User: I want to understand what improves a small binder against one surface of bacterial 6,7-dimethyl-8-ribityllumazine synthase, an enzyme of riboflavin synthesis. What chemical problem does the site pose?

Target: MNCKEYNGNLNAKGLKFGLVISRHNDLFTRQLLSGALDCLSRHGAGEADIAIVWVPGAFEQPLAIQKLAKSGKYNALIALGAVIQGATPHASLINAQVTRALTQISLDSGIPVVDGIVAAENLDQAIERCGSKAGNRGWSAAQSAIEMAALMKQLD
Starting binder: GKNYSDEEQEKAFKKAMKMMRKAIKEYKKLKKNGLLKKAKKKFKKYFKKFKKYVKKYFDKDGAEWLMEAMLLQKKNA

In silico complex, binder last:
Amino acid sequence: MNCKEYNGNLNAKGLKFGLVISRHNDLFTRQLLSGALDCLSRHGAGEADIAIVWVPGAFEQPLAIQKLAKSGKYNALIALGAVIQGATPHASLINAQVTRALTQISLDSGIPVVDGIVAAENLDQAIERCGSKAGNRGWSAAQSAIEMAALMKQLD
Amino acid sequence: GKNYSDEEQEKAFKKAMKMMRKAIKEYKKLKKNGLLKKAKKKFKKYFKKFKKYVKKYFDKDGAEWLMEAMLLQKKNA
Repeated sequence: MNCKEYNGNLNAKGLKFGLVISRHNDLFTRQLLSGALDCLSRHGAGEADIAIVWVPGAFEQPLAIQKLAKSGKYNALIALGAVIQGATPHASLINAQVTRALTQISLDSGIPVVDGIVAAENLDQAIERCGSKAGNRGWSAAQSAIEMAALMKQLD
Repeated sequence: GKNYSDEEQEKAFKKAMKMMRKAIKEYKKLKKNGLLKKAKKKFKKYFKKFKKYVKKYFDKDGAEWLMEAMLLQKKNA
């Protein structure tokens, strides 16, 4: 059977992106931002078409994302953050609440919102998920944002 | 910038992580055994070797990031 297939291509030319970066654990979030920007640039995004918004921490990311979504200026939004679980289990609770909020904003606005927040059990894991090109969650989040933005245009 | 392939860069990163883990493991072991002065001295030795390695294989920003990451791991050990 030859069903009709819709596939977002990885061409970011002409697409507009909003990136909301948490300052908490900024050693890691700077590297996620670097990976995301590298991905967007290599896939054709223009420097003028990328907005970067810094917020204090994970809890502040949904409100900033919501404001960008409501502006109507962006084809996709990306949350970049690092939440590292220490001796307390608060990291997983924070991640669950933020992820739920990001999903709701995306559904309410119709704008792709990609969760590029690293939830790490320890520093070693955070370093691996932010430091290598192959494992950089910022890169993979940006790639998903390009694909979803392109896919939404096909389904319109 | 650097002329290493993606595969070469990934291999270099994995070795850097291995060097970092070894240094941190030894630091924790000596600290736990009450040998803090020896732990700090040995860590400086590991860090010097690590710095030389990452400066060889990564650009300035990448090498600095890895050095900061290793120091953060020591601080939290």

Reply: It asks for two things at once. Target residues Leu27, Phe28, Leu123 and Ile127 form a greasy surface that wants nonpolar cover. Around it lie charges of both signs: Asp124 and Glu128 are acidic, Arg42 and Lys133 basic. A binder must bury the first without mismatching the second. The starting binder uses helix 1 and helix 3. All structures and outcomes here are computed; nobody has tested them at the bench.

User: First step: on helix 1 of the binder, arginine 21 to methionine. What happens?

Reply: A large predicted loss, so the parent keeps arginine. In the parent, Arg21 forms salt bridges with the target's Asp124 and Glu128. With methionine, the model finds no reliable placement. The likely reason is charge: methionine is uncharged and cannot pair with two acids.

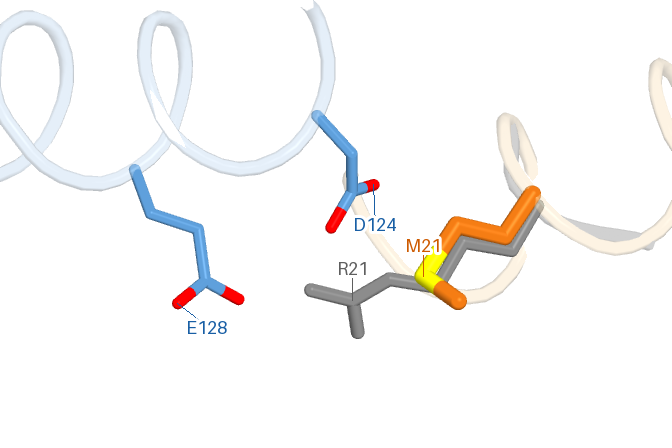
Arginine 21 to methionine, laid onto the earlier design's pose, with the old side chain gray, the new one orange and target residues Asp124 and Glu128 blue. Dashes in these pictures mark polar contacts in a single prediction; a bond that most other predictions lack is treated as absent in the text.

User: Next, methionine 20 to tyrosine, also on helix 1?

Reply: This edit is disfavored by the calculation, and methionine stays. Met20 only grazes the target's Ile127. Tyr20 makes fuller contact with it, but the binder's Gln73 loses its own contact with Ile127. Perhaps the bulkier ring gains its place at a neighbor's expense.

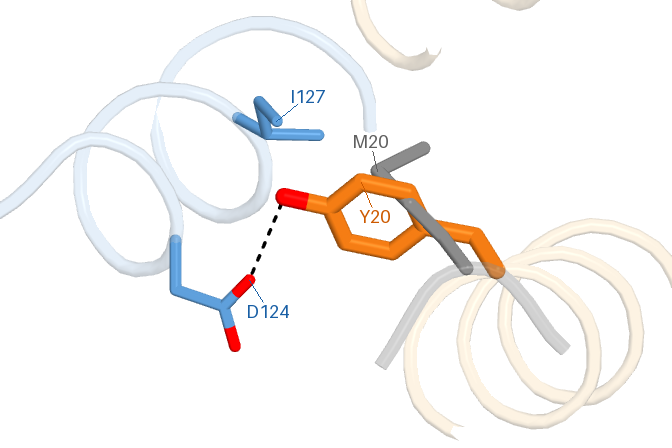
Methionine 20 to tyrosine, near target residues Asp124 and Ile127.

User: Back to position 21: arginine to glutamate?

Reply: Expected to hurt badly; the parent is unchanged. The salt bridges to Asp124 and Glu128 have no replacement, and again no dependable pose emerges. Glutamate would put a negative charge where the target is already negative, so repulsion is a reasonable inference.

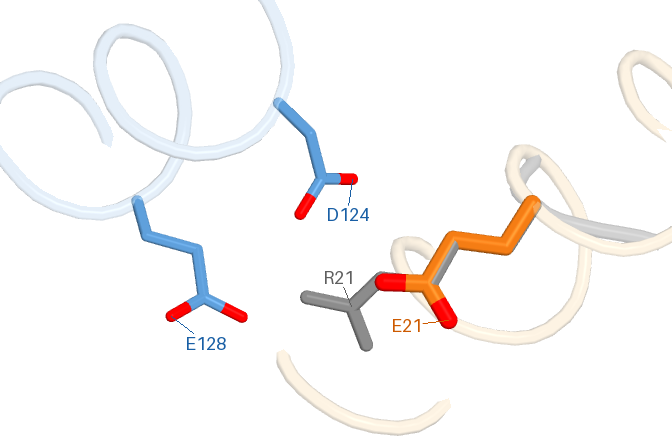
Arginine 21 to glutamate, laid onto the earlier design's pose, with target residues Asp124 and Glu128.

User: And phenylalanine 13 to histidine, one more helix 1 position?

Reply: The calculation shows a large loss, so phenylalanine remains. Phe13 lies against the target's Ile127, Glu128, Gly131 and Ser132; His13 keeps only Gly131. The binder's Trp65 also loses its contact with Gly131. Histidine is smaller and more polar, which probably makes it a poorer cover here.

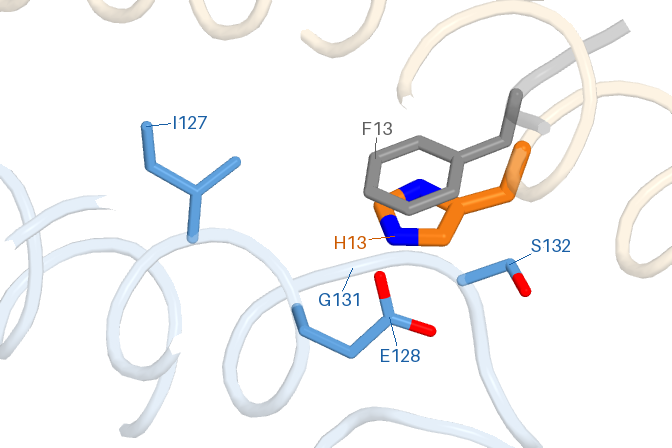
Phenylalanine 13 to histidine, with target residues Ile127, Glu128, Gly131 and Ser132.

User: On helix 3, what about tryptophan 65 to asparagine?

Reply: Strongly disfavored, and tryptophan stays. Trp65 covers Leu27, Phe28, Gln31, Ile127, Cys130 and Gly131 on the target, and its side chain hydrogen-bonds to the backbone of Leu27. Asn65 leaves the model without a trustworthy pose. A small polar side chain presumably cannot replace that broad greasy cover.

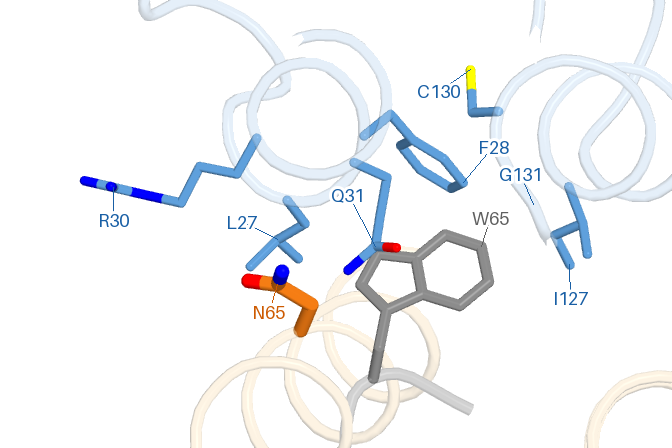
Tryptophan 65 to asparagine, with target residues Leu27, Phe28, Arg30, Gln31, Ile127, Cys130 and Gly131.

User: Same position, tryptophan 65 to phenylalanine?

Reply: A predicted gain, and this version becomes the parent. Phe65 still covers Leu27, Phe28, Gln31, Ile127 and Gly131, though it gives up Cys130 and the hydrogen bond to Leu27. Elsewhere, the binder's Asp6 gains a salt bridge with the target's Arg42. Phenylalanine keeps an aromatic, nonpolar face, but the contacts don't fully explain why it comes out ahead of tryptophan.

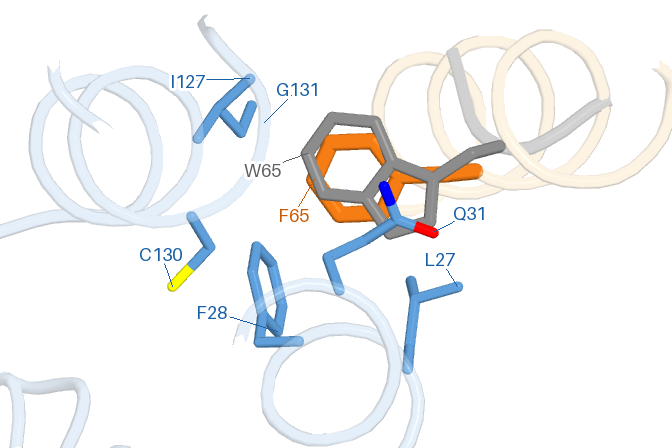
Tryptophan 65 to phenylalanine, with target residues Leu27, Phe28, Gln31, Ile127, Cys130 and Gly131.

User: Now several edits on helix 1 together: aspartate 6 to valine, glutamine 9 to asparagine and glutamate 10 to arginine?

Reply: The set is expected to hurt, and none of it is carried forward. Asp6 had salt bridges to Arg42 and Lys133, and Glu10 had hydrogen bonds to the backbone of Lys133 and Ala134. Val6 only brushes Ala134, and Arg10 holds no lasting contact. Asn9 does gain a hydrogen bond to the backbone of Lys133. Losing two acids beside basic residues is a plausible cause, but the edits' effects cannot be separated.

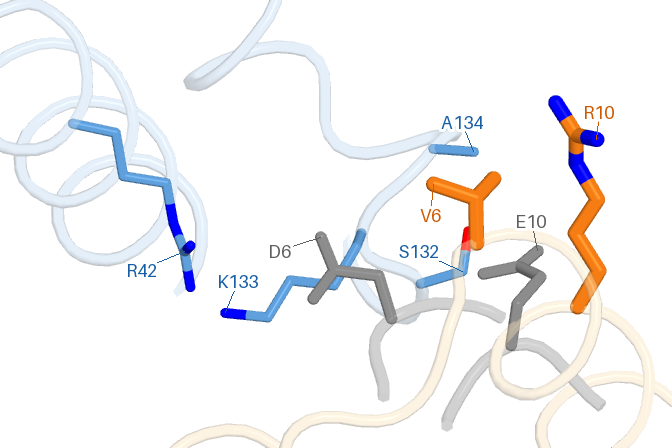
Aspartate 6 to valine and glutamate 10 to arginine, with target residues Arg42, Ser132, Lys133 and Ala134.

User: Glutamate 10 to phenylalanine, phenylalanine 13 to isoleucine and phenylalanine 65 to leucine, in one step?

Reply: A large predicted loss; the parent stands. The model no longer places the binder with confidence, so there are no new contacts to read. The step removes an acid near Lys133 and both aromatic rings from the greasy surface. Which edit matters most is unknown.

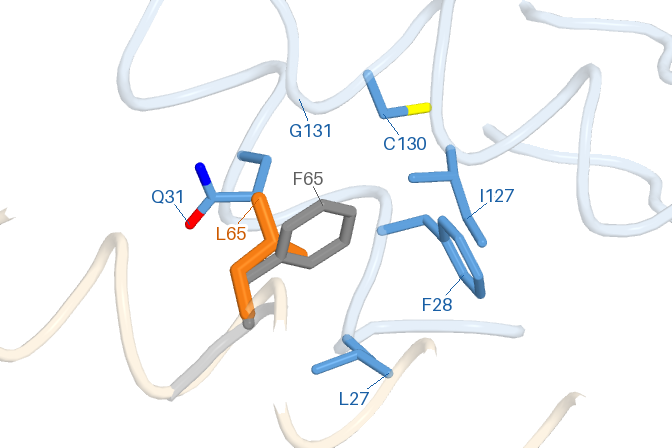
Phenylalanine 65 to leucine, laid onto the earlier design's pose, with target residues Leu27, Phe28, Gln31, Ile127, Cys130 and Gly131.

User: Then phenylalanine 13 to alanine, arginine 21 to aspartate and, on helix 3, aspartate 61 to serine?

Reply: Heavily disfavored, with nothing kept. Once more the predicted pose is unreliable. Alanine is much smaller than the phenylalanine it replaces, and aspartate would face Asp124 and Glu128 with like charge. Either could contribute. Asp61 only touched the edge of Gln31, so serine's share is unclear.

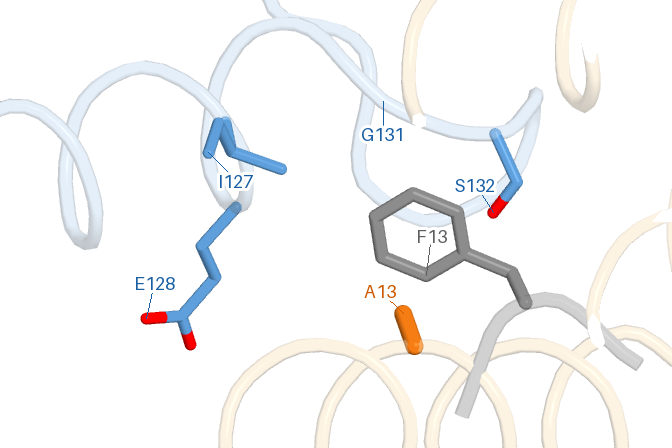
Phenylalanine 13 to alanine, with target residues Ile127, Glu128, Gly131 and Ser132.

User: Glutamate 10 to lysine, aspartate 61 to phenylalanine and glutamine 73 to aspartate?

Reply: Another large loss by calculation, leaving the parent as it was. Phe61 gains contact with the target's Arg30, Gln31 and Ser34. Against that, Lys10 barely reaches Ala134, Asp73 loses Ile127 and sits near the like-charged Asp124, and Asp6 loses Lys133. Unfavorable charge is the likeliest common thread, though no single edit can be blamed.

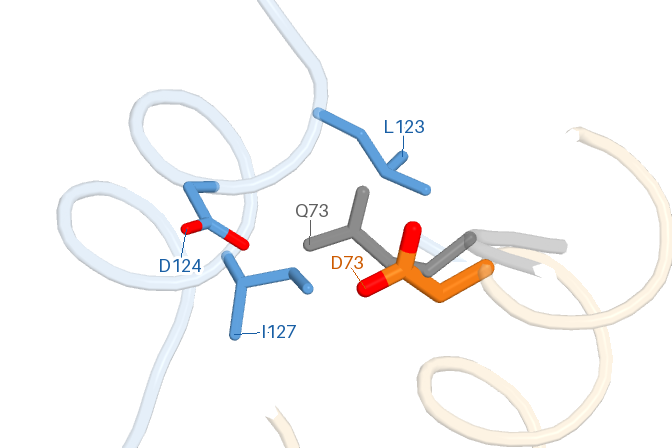
Glutamine 73 to aspartate, with target residues Leu123, Asp124 and Ile127.

User: What of glutamate 10 to aspartate, lysine 60 to aspartate and glycine 62 to lysine?

Reply: This combination is favored, and all three edits enter the parent. Asp10 keeps Glu10's contacts with Lys133 and Ala134, while position 60 touches nothing steadily before or after. The new contacts center on Lys62, which hydrogen-bonds to Gln31 and to the backbone of Cys130 and Gly131, where glycine had no side chain to offer. Asp61 also gains a hydrogen bond to Gln31. Lys62 is therefore a likely contributor, but this step doesn't isolate it.

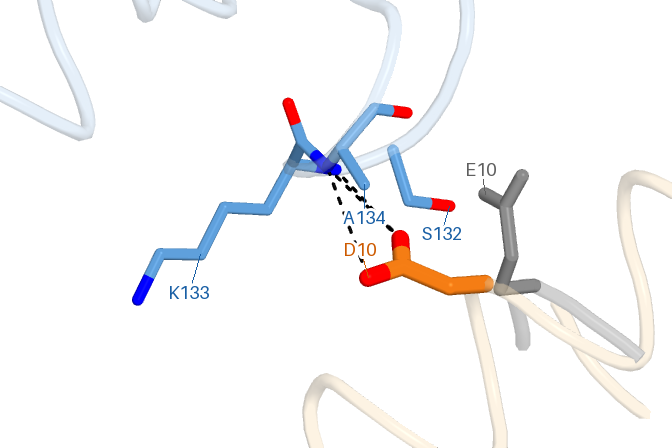
Glutamate 10 to aspartate, with target residues Ser132, Lys133 and Ala134.

User: Starting from that parent, aspartate 61 to histidine?

Reply: A predicted loss, so aspartate 61 stays. His61 keeps the hydrogen bond to Gln31. The damage shows up elsewhere: Asp6 loses its salt bridge with Lys133, and Lys62 loses its hydrogen bonds to Gln31 and the backbone of Cys130. Those losses may account for the result, but why this edit causes them is not clear.

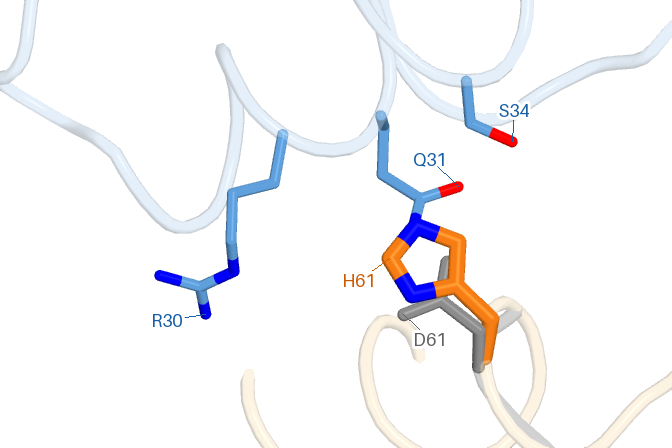
Aspartate 61 to histidine, with target residues Arg30, Gln31 and Ser34.

User: Further along helix 3, leucine 66 to phenylalanine, alanine 69 to glycine and asparagine 76 to valine?

Reply: The calculation disfavors this set by a wide margin, and the parent is untouched. Phe66 gains contact with Leu27 and Ile127, but Gly69 loses the contact Ala69 had with Ile127, and Val76 meets Arg30 instead of Leu123. The whole binder also sits differently, so these changes can't be read one by one.

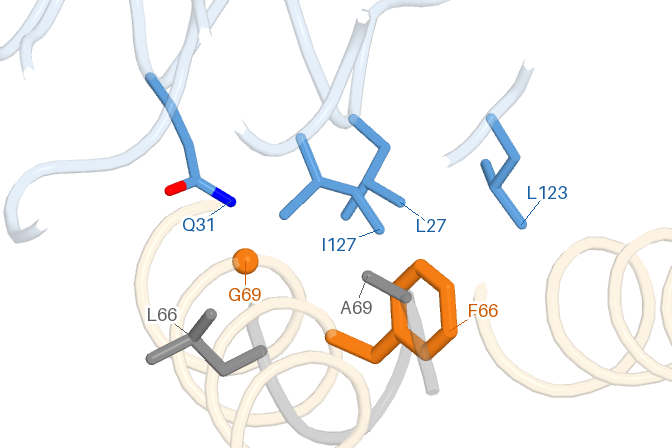
Leucine 66 to phenylalanine and alanine 69 to glycine, with target residues Leu27, Gln31, Leu123 and Ile127.

User: Lysine 62 to aspartate?

Reply: Expected to hurt; lysine is retained. Asp62 still hydrogen-bonds to Gln31, but the links to the backbone of Cys130 and Gly131 vanish, and Asp61 loses its own bond to Gln31. Here the edit stands alone, which supports lysine at this position. Its longer reach is a plausible reason.

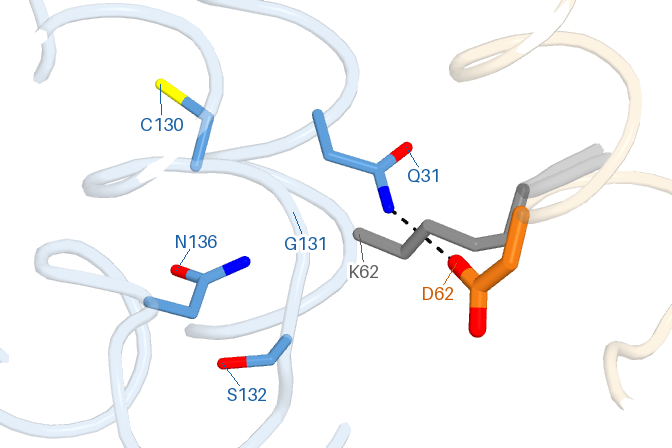
Lysine 62 to aspartate, with target residues Gln31, Cys130, Gly131, Ser132 and Asn136.

User: Methionine 20 to glutamine?

Reply: A large predicted loss, so methionine stays. Met20 touches Ile127 only lightly, yet with glutamine the model cannot settle on a pose. Glutamine is more polar, which suits a greasy neighbor less well, but so slight a contact hardly explains so large an effect.

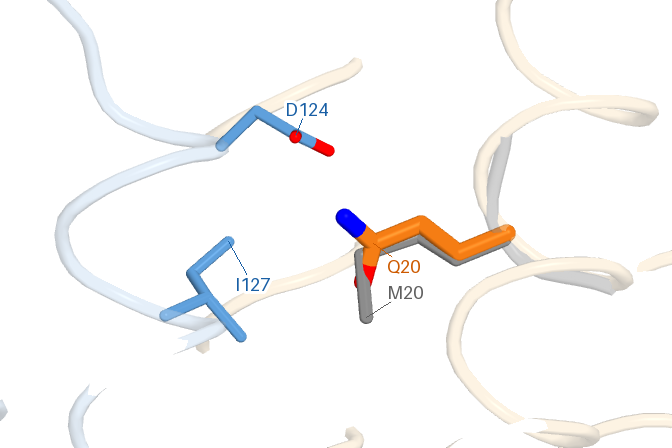
Methionine 20 to glutamine, laid onto the earlier design's pose, with target residues Asp124 and Ile127.

User: And aspartate 10 to tryptophan, lysine 62 to threonine and leucine 66 to valine?

Reply: Strongly disfavored, and none is adopted. Trp10 rests on Ala134 and Gly135 but has lost the hydrogen bonds to the backbone of Lys133 and Ala134. Thr62 keeps Gln31 but not Cys130 or Gly131. Val66 has no steady contact. Lost polar contacts fit the outcome, though the edits' shares can't be divided.

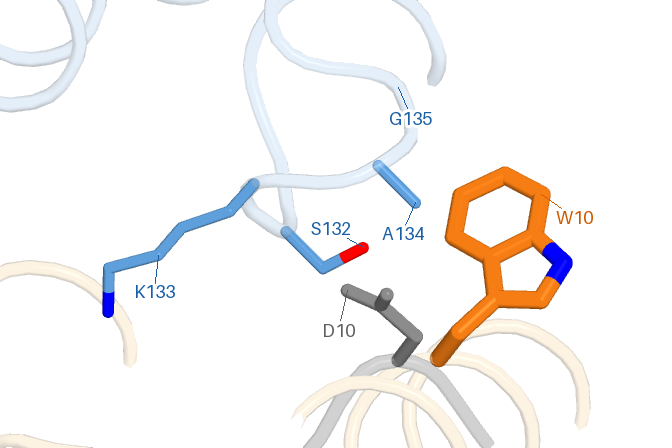
Aspartate 10 to tryptophan, with target residues Ser132, Lys133, Ala134 and Gly135.

User: Which design comes out on top?

Reply: The parent that carries phenylalanine 65, aspartate 10, aspartate 60 and lysine 62. It is predicted to be far better than the starting binder, with a confidently modelled interface.

Final design: GKNYSDEEQDKAFKKAMKMMRKAIKEYKKLKKNGLLKKAKKKFKKYFKKFKKYVKKYFDDDKAEFLMEAMLLQKKNA

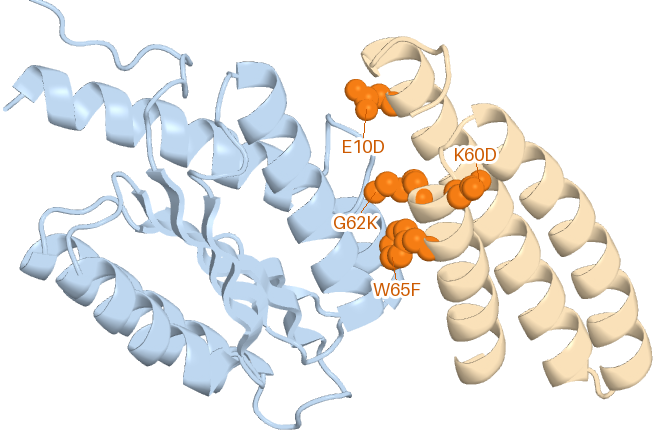
The whole final complex, with the target pale blue, the binder pale orange and the side chains that differ from the start shown as orange spheres.

User: So what does this target want from a binder?

Reply: The predictions favor a greasy center with well-matched charges around it. Over Leu27, Phe28 and Ile127, position 65 wants a large aromatic: phenylalanine is preferred to tryptophan, and asparagine fails badly. Position 13 also favors phenylalanine; histidine loses on its own, while isoleucine and alanine were tried only in company. Position 20 favors methionine over tyrosine or glutamine, for reasons the contacts leave partly open.

Position 21 needs a positive charge for Asp124 and Glu128, so avoid neutral or acidic side chains there. Near Lys133, acids suit positions 6 and 10, though every losing replacement at either came with other edits. Lysine at 62 is supported by the loss on changing it to aspartate, and aspartate at 61 by the loss with histidine. On the rest of helix 3, Ala69, Leu72, Gln73 and Asn76 cover Ile127, Phe28 and Leu123. Changes to 69, 73 and 76 appeared only in losing combinations, so keeping them is the cautious choice, not a proven rule.